# An antibody Fv against a Thermotogae thioredoxin domain-containing protein

The surface this antibody Fv covers is a patchwork of loops, strands and helix ends on a thioredoxin domain-containing protein from Thermotogae. It offers exposed backbone, a few hydrophobic side chains and charges of both signs.

Target sequence: MKEITLRELREVTGLVLVDFFSPGCGVCTAIETKLVAVEKDFPSWKFFKINTVENPAVASEYSVFTVPTIVVQTDGREQKRWSRYFSLEDVIEFLHEIDETEG

Starting binder: VH: QVQLVQSGAEVKKPGASVKVSCKASGYNFTDYHMHWVRQAPGQGLEWMGYIYPYTGGTKYNEKFKGKATMTSDTSASTAYMELSSLRSDDTAVYYCARSSRRTGSSFAYWGQGTTVTVSS VL: DIVMTQSPSTLSASVGDRVTITCKASQSIDPSLAWYQQKPGKAPKLLISDASRLQSGVPSRFSGSGSGTEFTLTISSLQPDDFATYFCQQTFLLPDTFGQGTKLEIK

Structure prediction before any mutation:
Amino acid sequence: MKEITLRELREVTGLVLVDFFSPGCGVCTAIETKLVAVEKDFPSWKFFKINTVENPAVASEYSVFTVPTIVVQTDGREQKRWSRYFSLEDVIEFLHEIDETEG
Amino acid sequence: QVQLVQSGAEVKKPGASVKVSCKASGYNFTDYHMHWVRQAPGQGLEWMGYIYPYTGGTKYNEKFKGKATMTSDTSASTAYMELSSLRSDDTAVYYCARSSRRTGSSFAYWGQGTTVTVSS
Amino acid sequence: DIVMTQSPSTLSASVGDRVTITCKASQSIDPSLAWYQQKPGKAPKLLISDASRLQSGVPSRFSGSGSGTEFTLTISSLQPDDFATYFCQQTFLLPDTFGQGTKLEIK
């Protein structure tokens, strides 16, 4: 998964999934590994990760207070987020729901 | 069938303004951003910005802030772009364009273009 | 802004040739690249989105590939209708930016 900065995320367009992580977070590593596999099934989607330690403004500007946090956005507008303990199957189902409405 | 039909060619003097229209049909006008793209004579394409008709919200390429103003009339399914304080280097073909999907900017649908000529 | 550089600027080819046009981005943009065809006096026509997704109604002789910073448009067997100017567009970050174009001419 491509790592980006918070500033880059503000200008990204299209269908986006962002994985907010921190170094040394075991759950974050497990989620990222699974997301790498999911990305292959969603070629129209941009999958990114943001290091919350290297981007300290994520708490104040994006309301990311815990990791892992997944945010789905379309053309820069947040659609849904999941934090800490969540089912990746719920995330995948939501990606399919968005794809269905895209026409 | 998606169609974008633009207003006709305009010839203007420096310092004037022009308002180009783009009438949309064949889809729900408020569901998609409307983008504007220009092409100066013998040159490539430049993205100018978009309007989201549902909210009226706009995003401009910094190059065109203060030059272009994008608006829409949802009851008429029409987007507008006004160019102010025209100069000779504003001479170009101006296109409206819509993406293939609700998100992104891969432009599957284009208006026929409106030629704006600025000459003294 | 992301700078898109196309090569070649002009390409001469014959009907039946395989042609390739390259587009390079100033940073990684994959998969967010589109290809357009434009004929004189006409609006651009979308051929490919997301680097490799062929648009409905576009002949299968057109294909797109690439990742990271380098992308290609390939026409497997050139037809008379394919002589036009081709543009790439990055759709990764606003402002969207286009390559300067590649004019494909008959030899």

Numbering is sequential along each chain, and binder residues are labelled heavy or light. The heavy chain covers target Gly14, Leu15, Thr74, Asp75, Arg77 and the helix end at Thr101 and Glu102. The light chain lies along target Glu11 to Thr13 and reaches Lys46 and Phe48.

However plausible, the structures and binding effects described here are computed, not measured. Each round makes a mutation in the running best, which is initially the starting binder.

## Around target Asp75, Arg77 and Thr13

Round 1. With heavy His33→Arg, the binder ends up with about the same predicted binding as before. In CDR-H1, histidine rests against target Asp75. Arginine keeps that contact and adds a salt bridge, but heavy Tyr52 loses its packing against target Arg77. The gain and loss may cancel, and histidine stays.

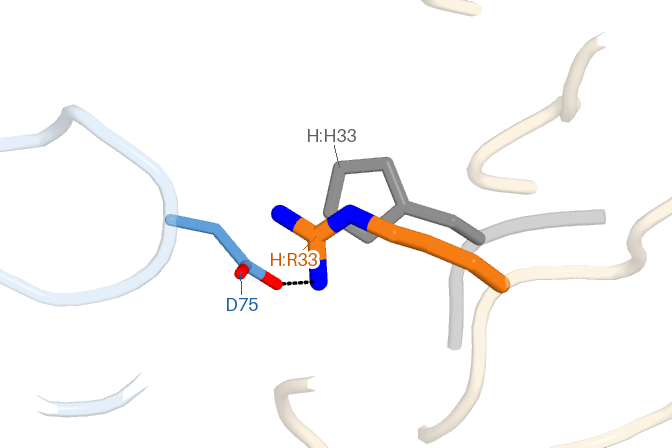
Heavy His33→Arg beside target Asp75, with the old side chain gray, the new one orange and the target blue. Here and below, any dashes link polar atoms that lie close in one sampled model; the discussion ignores those that don't recur across predictions.

Round 2. Light Asp96→Leu moves predicted binding up from the running best. This CDR-L3 aspartate has no steady target partner, and leucine only grazes target Thr13, so direct contacts explain little. Perhaps a nonpolar side chain avoids the cost of shielding an unpaired charge from water. Leucine is carried forward.

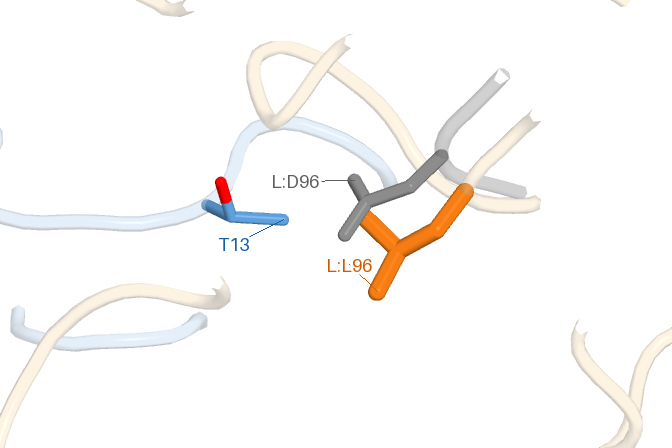
Light Asp96→Leu near target Thr13.

Round 3. Next to the running best, the heavy His33→Tyr variant is predicted to bind worse. Histidine now packs against target Asp75 and hydrogen-bonds to target Arg77. Tyrosine does the same, and CDR-H3 even gains contacts with target Glu102. The contacts leave the decline unexplained, though a large rigid ring may fit less easily than histidine or flexible arginine. Histidine is retained.

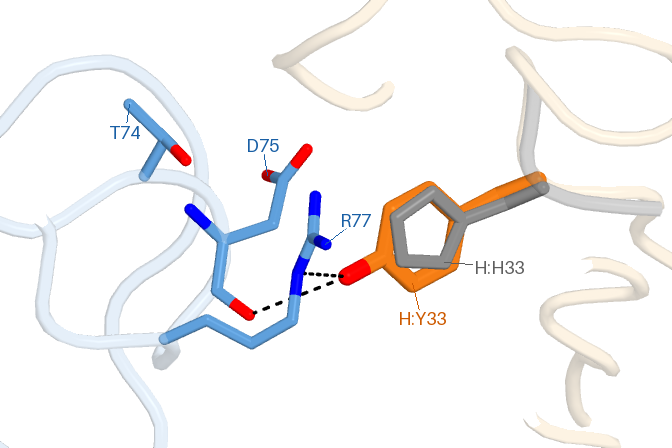
Heavy His33→Tyr with target Thr74, Asp75 and Arg77.

Round 4. The heavy Thr55→Asp variant is expected to show stronger binding than the running best. Threonine at this CDR-H2 position makes no lasting target contact, whereas aspartate forms a salt bridge with target Arg77. Pairing a carboxylate with that positive strand residue probably accounts for the gain. Aspartate joins light Leu96 in the running best.

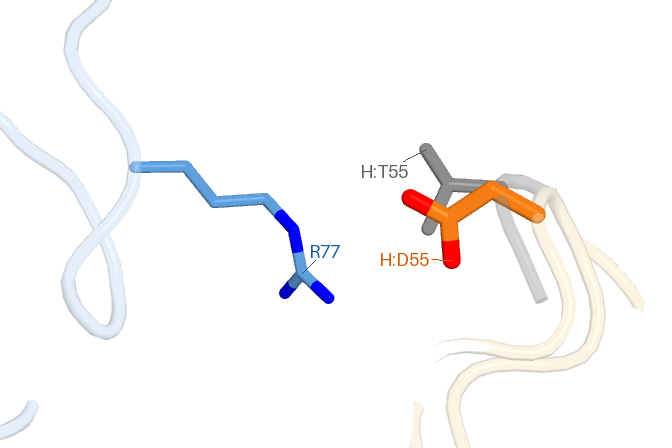
Heavy Thr55→Asp beside target Arg77.

Round 5. Heavy Thr103→Arg is predicted to be highly unfavorable for binding. This CDR-H3 threonine nestles against target Gly14, Leu15 and Thr74 and hydrogen-bonds to target Glu102 through both backbone and side chain. Arginine packs against target Leu15, Thr74, Asp75 and Glu102, forms a salt bridge with the last, and hydrogen-bonds to target Thr101.

The target Gly14 contact and the original hydrogen bonds are gone, however. The site seems to suit a compact polar residue, and new contacts here and elsewhere do not compensate. Threonine stays.

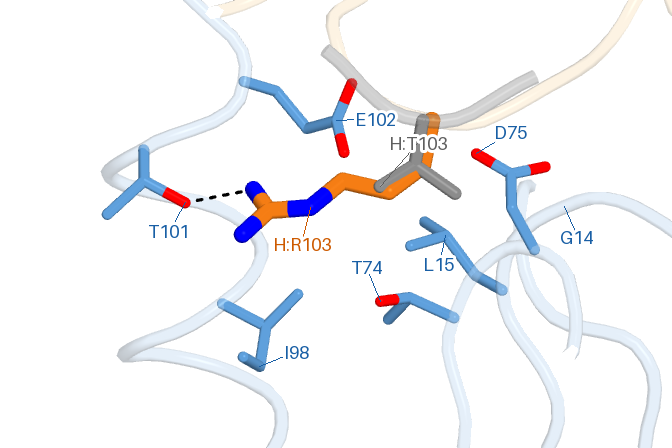
Heavy Thr103→Arg among target Gly14, Leu15, Thr74, Asp75, Thr101 and Glu102.

Round 6. As for heavy Tyr50→His, modelled binding ends up about where it was. The CDR-H2 tyrosine only brushes target Asp75 and Arg77, and the smaller histidine has no steady target contact. Such glancing contacts apparently contribute little. The running best is unchanged.

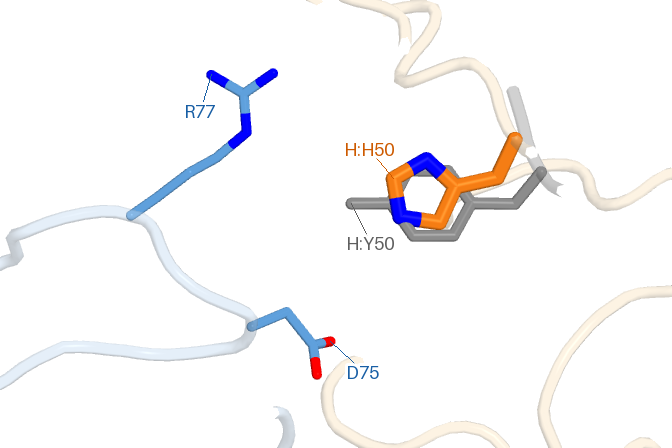
Heavy Tyr50→His near target Asp75 and Arg77.

## The light chain along target Pro43 to Phe48

Round 7. Light Ser32→Gly leaves predicted binding about flat against the running best. Serine in CDR-L1 just reaches target Lys46, and glycine gives up that touch, suggesting that the hydroxyl does little for binding. Serine is kept.

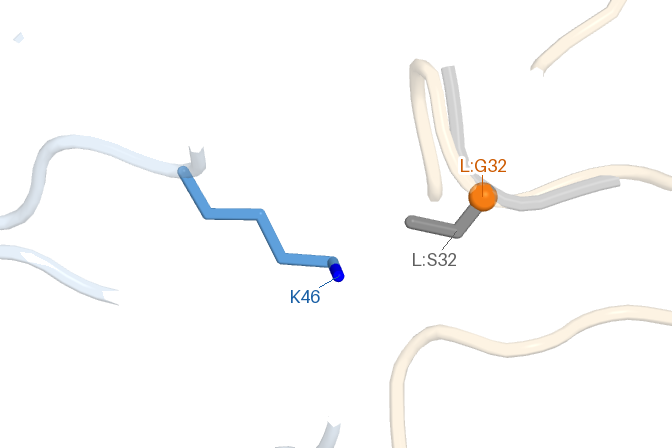
Light Ser32→Gly near target Lys46.

Round 8. Compared with the running best, the light Phe92→Leu variant is computed to bind worse. In CDR-L3, phenylalanine lies against target Lys46 and Phe48 while its backbone hydrogen-bonds to target Thr13. Leucine keeps both packing partners and the backbone-to-backbone bond but loses a further hydrogen bond to that threonine. The backbone of light Thr91 gains a bond to target Lys46.

A broad aromatic ring probably covers the target's phenyl ring and the hydrocarbon stem of its lysine better than leucine can. Phenylalanine remains.

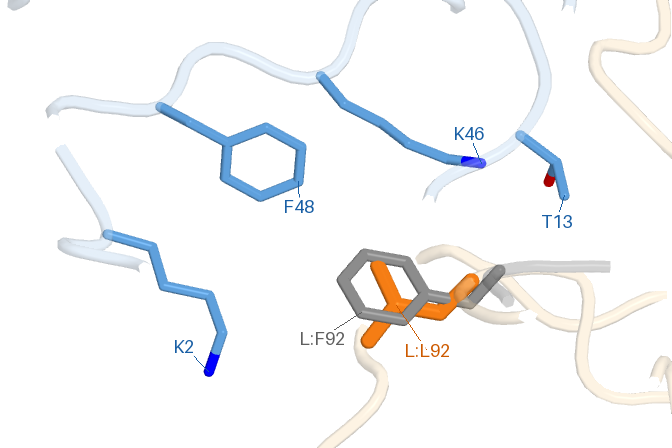
Light Phe92→Leu with target Lys2, Thr13, Lys46 and Phe48.

Round 9. The light Asp50→Asn variant is expected to bind roughly on par with the running best. The CDR-L2 aspartate skims target Ser44, whereas asparagine, whose amide can donate a hydrogen bond, engages the backbone of target Pro43.

Farther away, heavy Arg101 gains packing against target Leu15 and Asp75 and a salt bridge with the latter. Meanwhile heavy Asp55 loses its bridge to target Arg77, and heavy Thr103 leaves target Gly14 and Leu15. These exchanges may balance, and the mutation is not adopted.

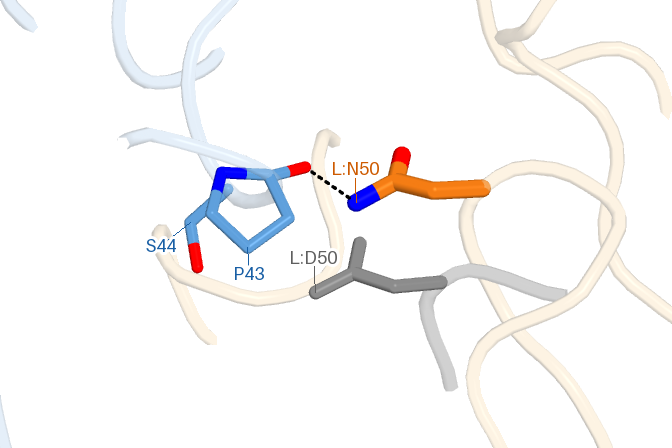
Light Asp50→Asn beside target Pro43 and Ser44.

## Target Arg77, the helix ends and the neighboring loops

Round 10. Heavy Asp55→Tyr is predicted to be unfavorable for binding. Tyrosine packs against target Arg77 and hydrogen-bonds to it, but the salt bridge is lost, as is the packing of heavy Arg101 against target Glu102. Since aspartate outperforms both threonine and tyrosine here, negative charge is the likely advantage. Aspartate stays.

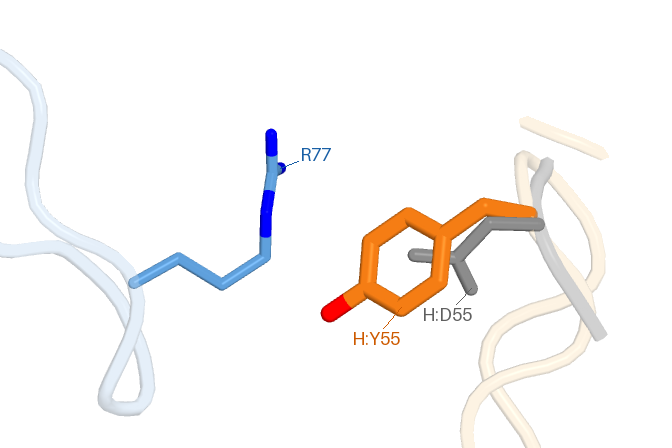
Heavy Asp55→Tyr beside target Arg77.

Round 11. With heavy Arg102→Asp, the binder ends up with weaker predicted binding. The backbone of this CDR-H3 arginine hydrogen-bonds to target Glu102, while aspartate merely grazes target Ser44. Heavy Thr103 loses its seat against target Gly14, Leu15 and Thr74, although heavy Arg101 picks up target Leu15 and heavy Ser105 bonds to target Thr13 and Gly14. The loop appears to settle less favorably beside the acidic helix end. Arginine is retained.

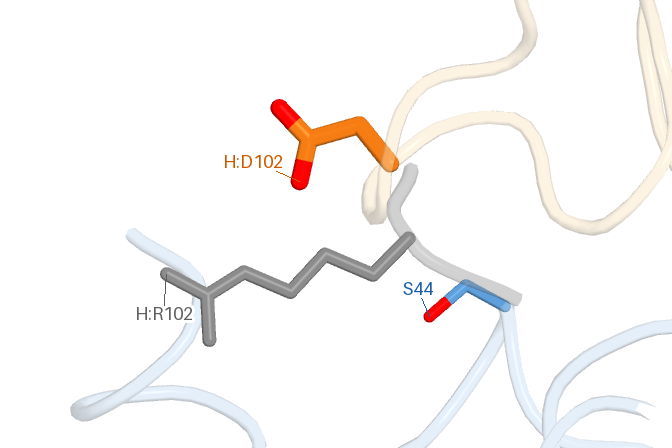
Heavy Arg102→Asp near target Ser44, with the old binder laid onto the new pose.

Round 12. Light Leu93→Ile holds computed binding about level with the running best. Both isomers pack against target Glu11 and Val12, so this CDR-L3 site seems tolerant of different branching. Contacts gained elsewhere, including a salt bridge from heavy Lys59 to target Glu11, bring no clear benefit. Leucine stays.

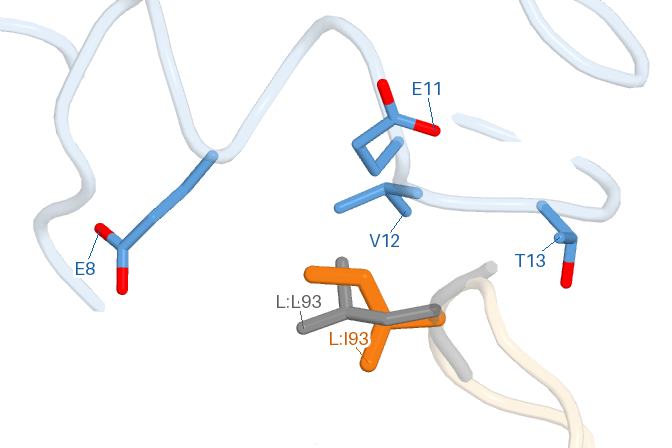
Light Leu93→Ile with target Glu8, Glu11, Val12 and Thr13.

Round 13. Next to the running best, the heavy Arg102→Trp variant is predicted to bind far worse. The backbone hydrogen bond moves from target Glu102 to target Ser44, and tryptophan leans on target Asp99. Heavy Thr103 again parts from target Gly14, Leu15 and Thr74. That disruption probably outweighs the contacts gained by heavy Lys59, light Thr91 and light Phe92. The mutation is dropped.

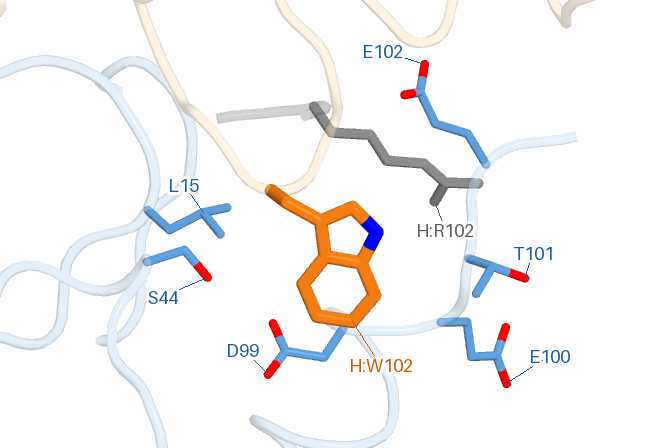
Heavy Arg102→Trp with target Leu15, Ser44 and Asp99 to Glu102, the old binder superimposed on the new pose.

Round 14. The heavy Arg102→Gly variant is expected to show much weaker binding than the running best. Its backbone also trades target Glu102 for target Ser44, and heavy Thr103 loses the same packing, despite new heavy-chain contacts with target Glu11, Thr13 and Leu15.

Acidic, bulky and minimal replacements all unseat the neighboring threonine, which suggests that arginine helps position the loop. Charge alone is an incomplete explanation, because aspartate does the least harm. Arginine remains.

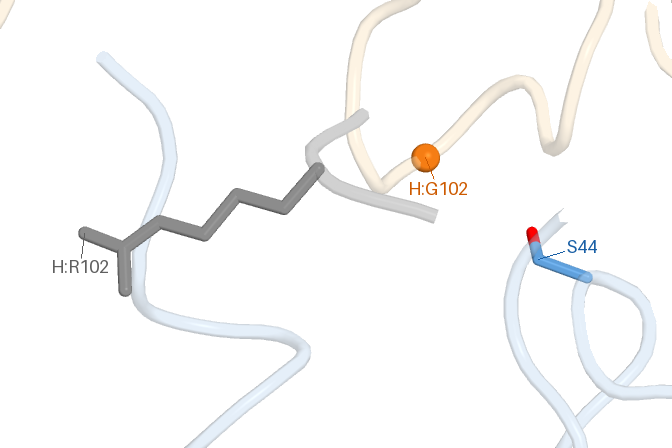
Heavy Arg102→Gly near target Ser44, with the old binder overlaid on the new pose.

Round 15. Light Pro31→Ile is predicted to be favorable for binding. Both residues make only glancing contact from CDR-L1 to target Pro43, so the contacts do not explain the gain. Removing proline's backbone constraint may let the loop settle more comfortably. Isoleucine is carried forward.

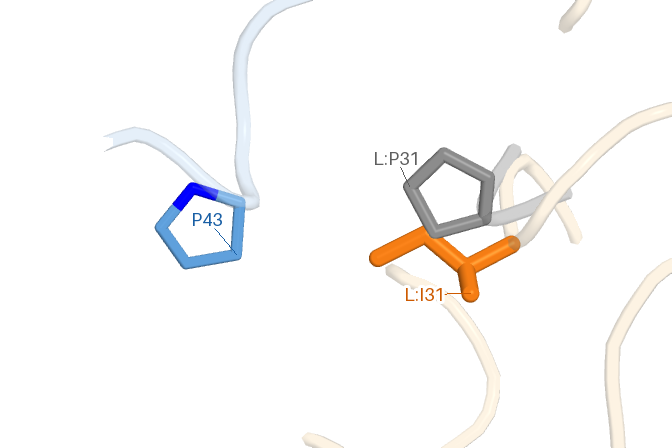
Light Pro31→Ile beside target Pro43.

## The whole interface

The best design overall carries heavy Thr55→Asp + light Pro31→Ile + light Asp96→Leu. It is predicted to bind far better than the start, and its interface is modelled with confidence.

Final binder: VH: QVQLVQSGAEVKKPGASVKVSCKASGYNFTDYHMHWVRQAPGQGLEWMGYIYPYDGGTKYNEKFKGKATMTSDTSASTAYMELSSLRSDDTAVYYCARSSRRTGSSFAYWGQGTTVTVSS VL: DIVMTQSPSTLSASVGDRVTITCKASQSIDISLAWYQQKPGKAPKLLISDASRLQSGVPSRFSGSGSGTEFTLTISSLQPDDFATYFCQQTFLLPLTFGQGTKLEIK

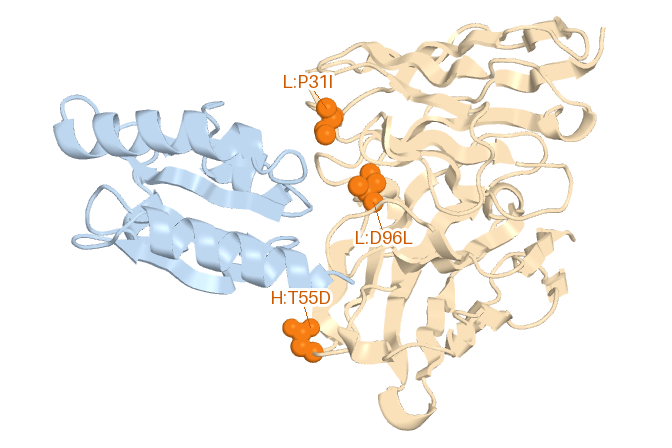
The final complex, with the target pale blue, the binder pale orange and the side chains that differ from the start as orange spheres.

On the heavy chain, the predictions favor a small polar Thr103 that fits against target Gly14, Leu15, Thr74 and Asp75 while hydrogen-bonding to target Glu102. Beside it, heavy Arg102 bonds to the backbone of target Thr101 and appears to hold the loop in place. Target Arg77 is best met by an acidic residue at heavy position 55, with heavy Tyr52 packing alongside and heavy His33 covering target Asp75.

On the light chain, they favor a CDR-L3 whose backbone bonds to target Glu11 and Thr13, with aromatic light Phe92 against target Lys46 and Phe48. Either leucine or isoleucine serves at light position 93. Light Ile31 and Leu96 are preferred to proline and aspartate respectively, although both scarcely reach the target.

The predictions argue most strongly against replacing heavy Arg102 or putting a long arginine at heavy position 103. They also disfavor tyrosine at heavy positions 33 and 55 and leucine at light position 92. Above all, they favor keeping the close fit of CDR-H3 over adding contacts that disturb it.